Researcher: The target is an HPt domain-containing protein from an unclassified Treponema.

Target sequence: MTVKEVYEQTNSDYEDAMERLGSEKLISKYLLKFMDLTDYSDMINSIQIKDWDGGFKASHNLKGIALNMSFTELARSGSELCDTMRHGAPKTDISELVSKVSSDYKTIMNILEKYKEEM

Starting minibinder: EIEELFDEYMEKIVEALEEVENEDDVLQAVWKAQGELGEKFIEEMEELGLDVDSYEETVSFEVDGVIIEIELRLEGEDLMIFLYIFDEEDEDQ

Computed backbone of the complex, before any changes:
Amino acid sequence: MTVKEVYEQTNSDYEDAMERLGSEKLISKYLLKFMDLTDYSDMINSIQIKDWDGGFKASHNLKGIALNMSFTELARSGSELCDTMRHGAPKTDISELVSKVSSDYKTIMNILEKYKEEM
Amino acid sequence: EIEELFDEYMEKIVEALEEVENEDDVLQAVWKAQGELGEKFIEEMEELGLDVDSYEETVSFEVDGVIIEIELRLEGEDLMIFLYIFDEEDEDQ
Repeated sequence: MTVKEVYEQTNSDYEDAMERLGSEKLISKYLLKFMDLTDYSDMINSIQIKDWDGGFKASHNLKGIALNMSFTELARSGSELCDTMRHGAPKTDISELVSKVSSDYKTIMNILEKYKEEM
Repeated sequence: EIEELFDEYMEKIVEALEEVENEDDVLQAVWKAQGELGEKFIEEMEELGLDVDSYEETVSFEVDGVIIEIELRLEGEDLMIFLYIFDEEDEDQ
């Protein structure tokens, strides 16, 4: 599996990633580093214990990572969820937003696991 | 005053990134800086009574022989750090 195929299979913006990060070699290293990040699990754990400050911080980080890696869907869903916790407890039910972020994140992780196995 | 606040935070970001020795670790350092600085910036903006819809500042510097550009961008209540890496090995000689 190539770097370009990773972005295609995750509905992400390969051309933006190349333009900002310069090379597939460097992108490949950052793809693997993404797999070791804890921000997703930190976000989930924070939300579960209603630590909204921790949830905001973790989701804001996840959004920023997704934007810099050009993971289009995760950047969008992460941004929406992040906003709900920006000022403390969400004003509405966030279970659907959490599910969307989880789906987007897991889609990326499943493709990256395949990418790593096929290296 | 927004400009002064941006200059302060951009300086903190650049200081953190100048400690990075390897281009492979630059984006990870950006991820870390964003986590540490984003909330504090918004708190200070609110404390200063700043009502700015958008603002951005960009700085360039070198890490491990590679040119790095950092864009600090405020949109609404969202402060983001964008990383651009310019590969200079294309042959220009």

Modeller: Every structure and binding outcome here is a prediction, and none is measured.

Researcher: If I change binder Leu83 to Tyr, does binding go down?

Modeller: Yes, predicted binding drops. This strand 3 residue keeps its backbone hydrogen bond to target Asn68 and adds contact with target Leu21, but helix 2's polar contacts rearrange. The larger ring may be hard to accommodate.

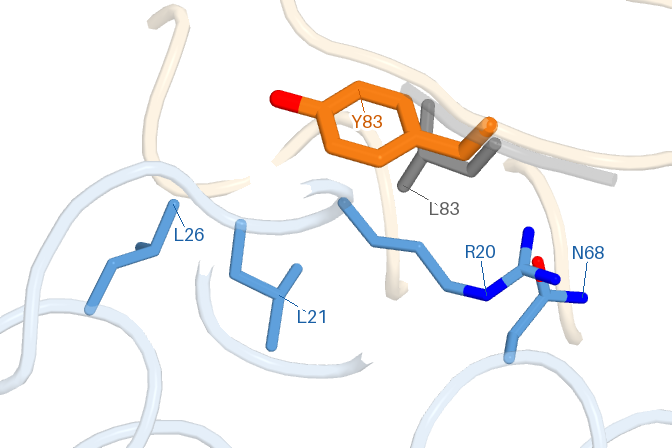
Leu83 to Tyr, with the old side chain gray, the new one orange, and target Arg20, Leu21, Leu26 and Asn68 blue. Throughout, dashed lines are the polar contacts of just the one model drawn; the text counts only contacts that most of the models share.

Researcher: Is Asp25 to Leu with Ile85 to Leu worth pursuing?

Modeller: No, it is predicted to bind worse. On helix 2, position 25 loses its salt bridge to target Lys33. On strand 3, position 85 keeps its backbone bond to target Arg20 but loses contact with target Leu21. Either loss could matter.

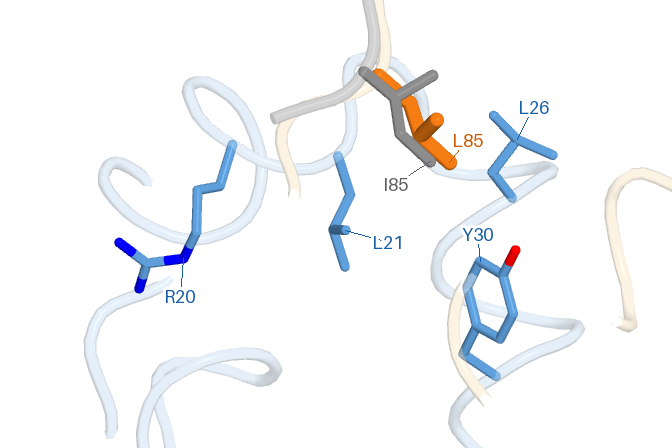
Ile85 to Leu, with target Arg20, Leu21, Leu26 and Tyr30.

Researcher: Does Val26 to Tyr with Glu39 to Asp make a better binder?

Modeller: No, it is predicted to be much the same. Both sit on helix 2, where position 26 only grazes target Tyr30 either way. The shorter Asp39 gives up a salt bridge to target Lys57 but also escapes the like charge of target Asp53, so the effects may cancel.

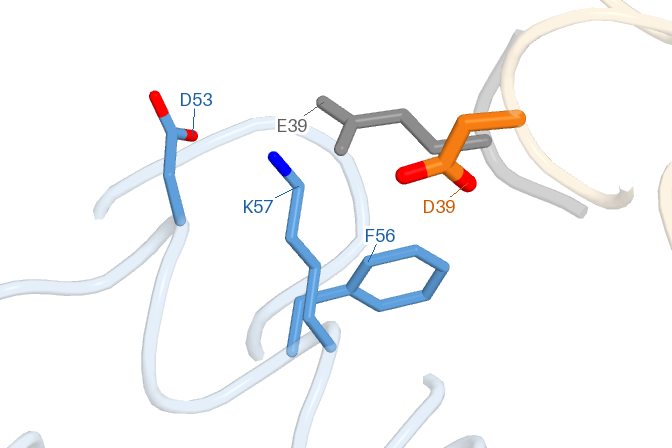
Glu39 to Asp, with target Asp53, Phe56 and Lys57.

Researcher: What is the expected effect of Asp24 to Glu?

Modeller: Essentially none is expected. Either acid on helix 2 rests against target Lys29 and forms a salt bridge with it.

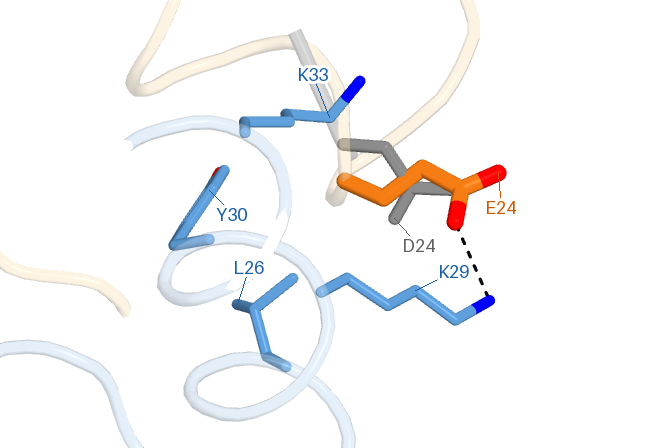
Asp24 to Glu, with target Leu26, Lys29, Tyr30 and Lys33.

Researcher: What happens if we take binder Gly35 to Ala and Leu37 to Tyr?

Modeller: Predicted binding improves, and this candidate becomes the template that replacements build on. Position 35 still only brushes target Asn61, and position 37 has no lasting target contact. Elsewhere, binder Leu27 gains packing against target Leu21, and binder Glu39 against target Lys57. Alanine may steady helix 2, but neither replacement can be credited alone.

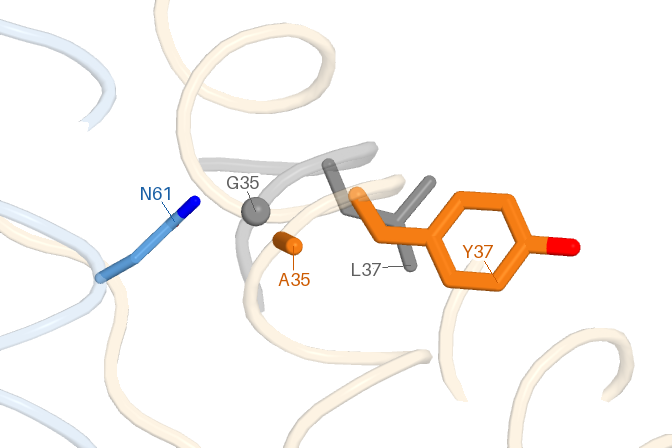
Binder Gly35 to Ala and Leu37 to Tyr, with target Asn61.

Researcher: Before I order Trp31 to Phe, does it hurt binding?

Modeller: No, it is predicted to help, and it joins the template. The smaller ring on helix 2 keeps target Leu37, Ile65 and Met69, and trades target Lys33 and Phe34 for Asn68. It seems to fit this largely hydrophobic patch better. Binder Tyr84 also gains a hydrogen bond to target Arg20.

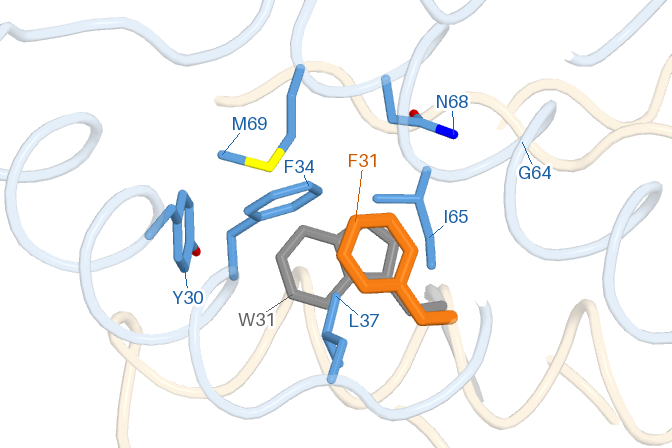
Trp31 to Phe, with target Leu37, Ile65, Asn68 and Met69.

Researcher: If I introduce Leu79 to Asp, does binding go down?

Modeller: Yes, predicted binding drops sharply. On strand 3, leucine hardly reaches target His60, whereas aspartate hydrogen-bonds to it. However, binder Phe31 loses target Leu37. Putting a charge in place of a hydrophobic side chain may disturb the binder's own packing.

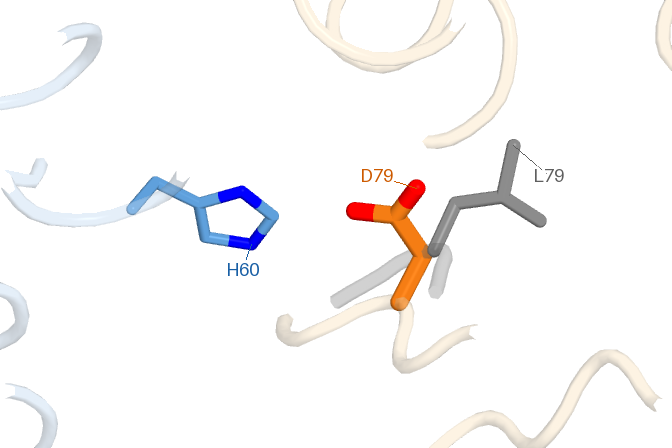
Leu79 to Asp, with target His60.

Researcher: Is Ile81 to Tyr worth pursuing?

Modeller: No, it is predicted to bind far worse. The strand 3 backbone bond to target Asn68 survives, but binder Leu27 loses target Met69, and binder Tyr84 its hydrogen bond to target Arg20. The bulky ring may distort the binder from within.

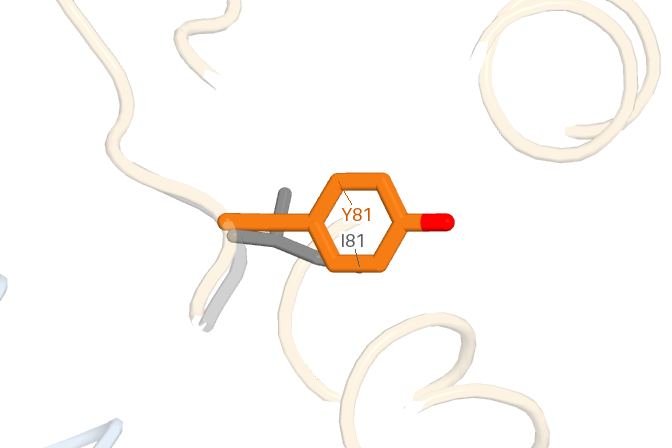
Ile81 to Tyr, with no target residue close enough to draw.

Researcher: Does Glu11 to Lys with Phe82 to Ile make a better binder?

Modeller: No, predicted binding is about the same. Position 11, on helix 1, has no stable target contact either way. Position 82 loosens its hold on target Leu67, but its strand neighbour Met80 picks that residue up, perhaps compensating.

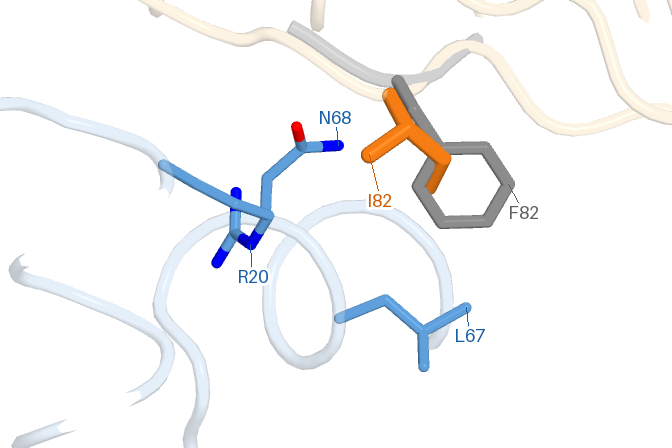
Phe82 to Ile, with target Arg20, Leu67 and Asn68.

Researcher: What is the expected effect of Asp78 to Gln with Leu83 to Phe?

Modeller: They are expected to diminish binding greatly. On strand 3, Asp78 forms salt bridges with target Lys63 and Arg86 and a hydrogen bond with target His60. Neutral glutamine still reaches the lysine and arginine but cannot pair with their charges. Phe83 adds packing against target Leu21, Tyr30 and Asn68. Lost charge pairing is a plausible cause, though the ring may also cost something, as Tyr83 suggests.

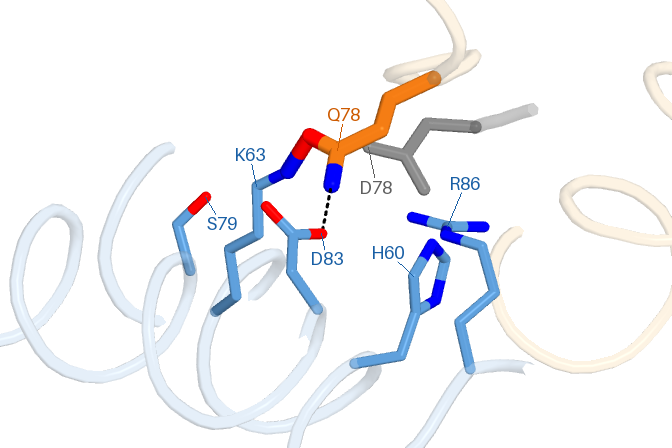
Asp78 to Gln, with target His60, Lys63, Asp83 and Arg86.

Researcher: What happens if we go with Gln28 to Pro and Phe82 to Asp?

Modeller: Predicted binding gets much weaker, and the binder shifts on the target. Position 28 keeps target Lys33 and adds Tyr30, while position 82 leaves target Leu67 for Arg20. Proline may disrupt helix 2, and aspartate is a poor partner for leucine, but their effects cannot be separated.

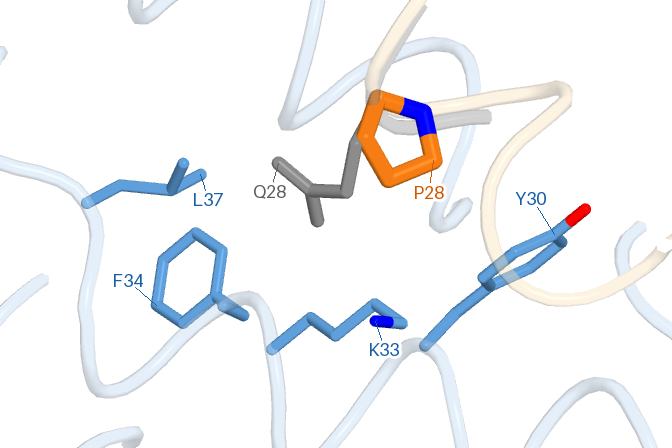
Gln28 to Pro, with target Tyr30, Lys33, Phe34 and Leu37.

Researcher: Before I order Tyr84 to Leu, does it hurt binding?

Modeller: Yes, predicted binding suffers badly. This strand 3 residue still lies against target Arg20, but leucine has no hydroxyl and the hydrogen bond disappears. That may matter in this template, although the Ile82 candidate loses the same bond without apparent harm.

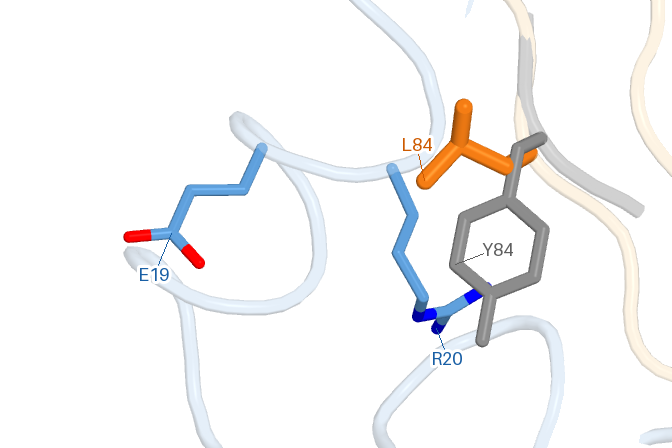
Tyr84 to Leu, with target Glu19 and Arg20.

Researcher: If I introduce Glu23 to Met and Leu79 to Gln, does binding go down?

Modeller: Yes, it is predicted to drop. On helix 2, Met23 keeps the backbone bond to target Tyr30 and adds contact with target Leu26. Gln79 gains a backbone bond to target His60, but binder Phe31 loses target Leu37, as with Asp79. That resemblance casts suspicion on a polar residue at 79.

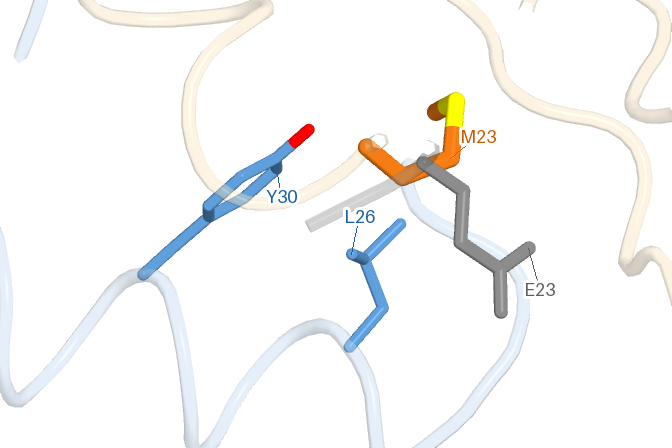
Glu23 to Met, with target Leu26 and Tyr30.

Researcher: Is Glu23 to Ile with Tyr84 to Leu worth pursuing?

Modeller: Yes, it is predicted to bind better, and both replacements enter the template. Ile23 keeps the backbone bond to target Tyr30 and adds hydrophobic contact with target Leu26. Leu84 again touches target Arg20 without the hydrogen bond. Since Leu84 alone fares far worse, Ile23 makes the difference, though its contacts hardly explain so large a reversal.

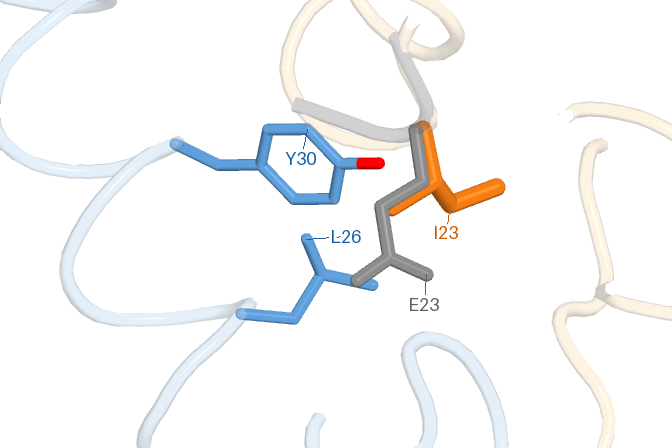
Glu23 to Ile, with target Leu26 and Tyr30.

Researcher: Does Asp24 to Ile with Ala35 to Leu make a better binder?

Modeller: No, a worse one is predicted. Ile24 exchanges the salt bridge to target Lys29 for wider packing that includes target Leu26 and Lys33. Leu35 still only skims target Asn61. Elsewhere, binder Phe31 loses target Met69, so either larger side chain may be unseating helix 2.

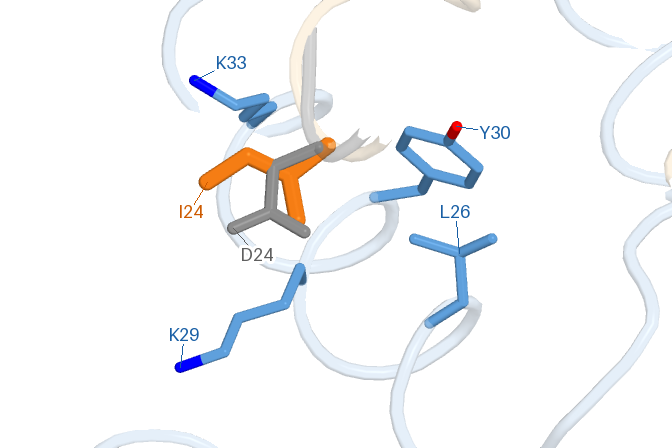
Asp24 to Ile, with target Leu26, Lys29, Tyr30 and Lys33.

Researcher: What is the expected effect of Ile13 to Val with Phe31 to Trp?

Modeller: They are expected to diminish binding. Position 13, on helix 1, makes no lasting target contact. Trp31 regains target Lys33 and Phe34 and gives up Asn68. This agrees with the earlier preference for phenylalanine, although Val13 may contribute.

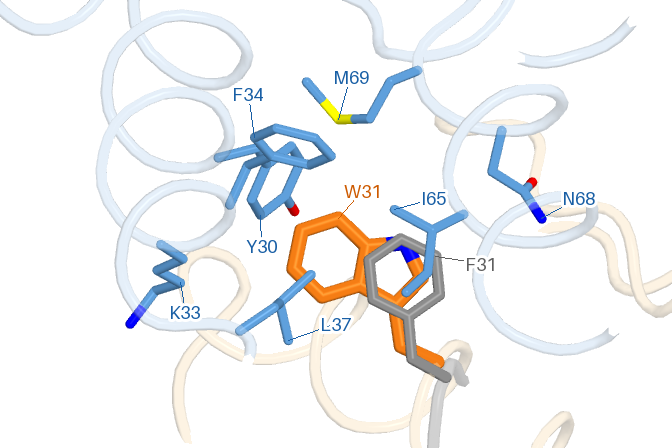
Phe31 to Trp, with target Lys33, Phe34, Leu37, Ile65 and Met69.

Researcher: What happens if we go with Met80 to Phe?

Modeller: Predicted binding is roughly unchanged. Both side chains reach from strand 3 across target His60, Lys63 and Gly64. The ring adds target Leu67, while binder Glu77 loses its salt bridge to target Arg86. Either hydrophobic residue seems to serve.

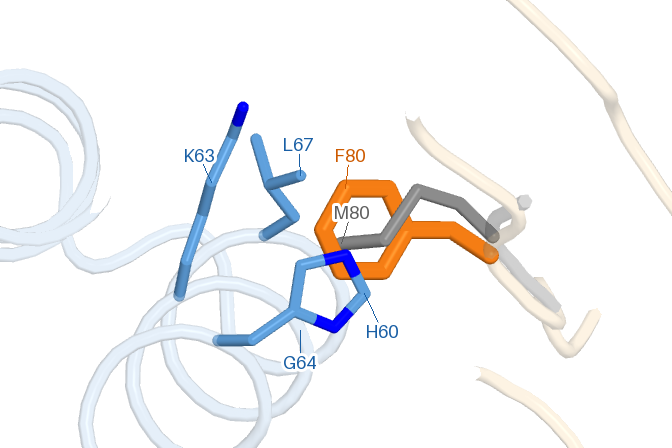
Met80 to Phe, with target His60, Lys63, Gly64 and Leu67.

Researcher: Before I order Asp24 to Phe with Phe31 to Met, do they hurt binding?

Modeller: Yes, predicted binding suffers. Phe24 rests against target Leu26 and Lys29, without the salt bridge. Met31 keeps target Ile65 and adds Gly64, but loses target Leu37, Asn68 and Met69. A flexible chain probably covers that patch less well than a ring, though Phe24 may share the blame.

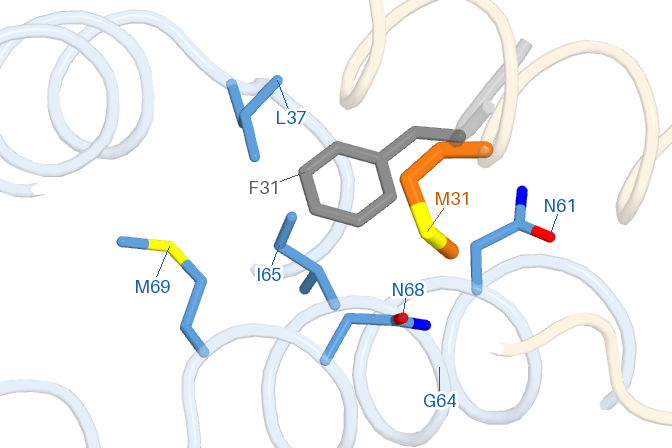
Phe31 to Met, with target Leu37, Gly64, Ile65, Asn68 and Met69.

Researcher: If I introduce Asp24 to Gly, does binding go down?

Modeller: No, predicted binding holds about steady. Glycine gives up both the packing and the salt bridge with target Lys29. That bridge therefore looks dispensable, and its loss alone is unlikely to explain the Ile24 and Phe24 candidates.

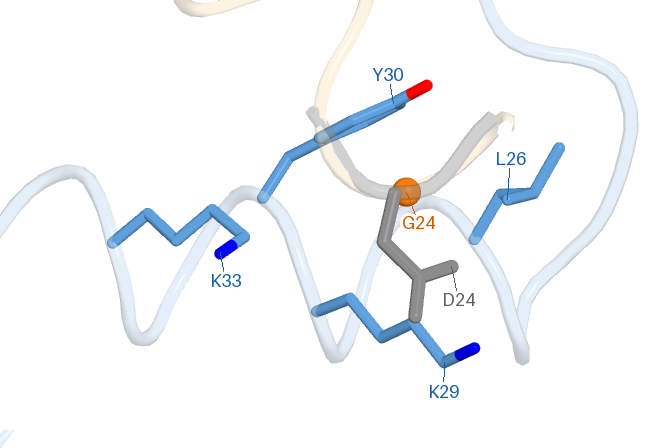
Asp24 to Gly, with target Leu26, Lys29, Tyr30 and Lys33.

Researcher: Which candidate is best overall?

Modeller: The template carrying Glu23 to Ile, Trp31 to Phe, Gly35 to Ala, Leu37 to Tyr and Tyr84 to Leu. It is predicted to bind far better than the starting design, with a confidently modelled interface.

Final sequence: EIEELFDEYMEKIVEALEEVENIDDVLQAVFKAQAEYGEKFIEEMEELGLDVDSYEETVSFEVDGVIIEIELRLEGEDLMIFLLIFDEEDEDQ

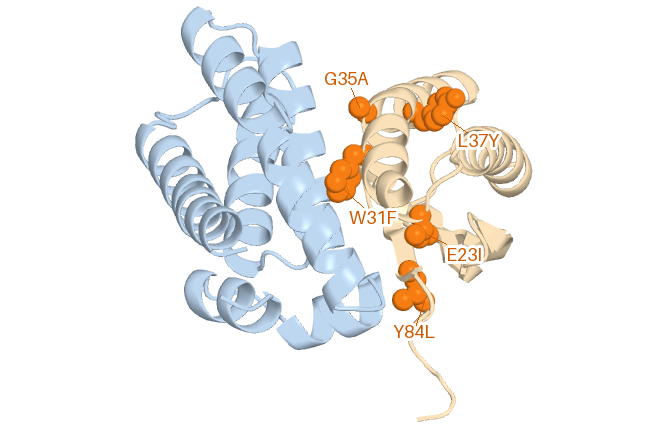
The whole final complex, with the target pale blue, the binder pale orange, and side chains that differ from the start as orange spheres.

Researcher: What does this target want from a binder?

Modeller: On binder helix 2, the predictions favor hydrophobic side chains of the right size: Ile23 against target Leu26, Leu27 against target Tyr30, Asn68 and Met69, and Phe31, in preference to tryptophan, against target Leu37, Ile65 and Met69. Binder Ala35 and Tyr37 are favored as a pair, probably indirectly.

Strand 3 supplies backbone hydrogen bonds, from binder Ile81 and Leu83 to target Asn68 and from binder Ile85 to target Arg20. Acidic residues meet the target's positive charges: binder Asp25 pairs with target Lys33, Asp78 with target Lys63 and Arg86, and Glu77 with target Arg86. There is latitude at binder position 24, which accepts Asp, Glu or Gly, and at 80, which accepts Met or Phe.

The predictions disfavor tyrosine at binder positions 81 and 83, and aspartate, perhaps any polar residue, at 79. Paired replacements also suggest, less firmly, avoiding proline at 28, methionine at 31, aspartate at 82, and removal of the charge at 25 or 78. Leu84 is favored only alongside Ile23, so keep those together.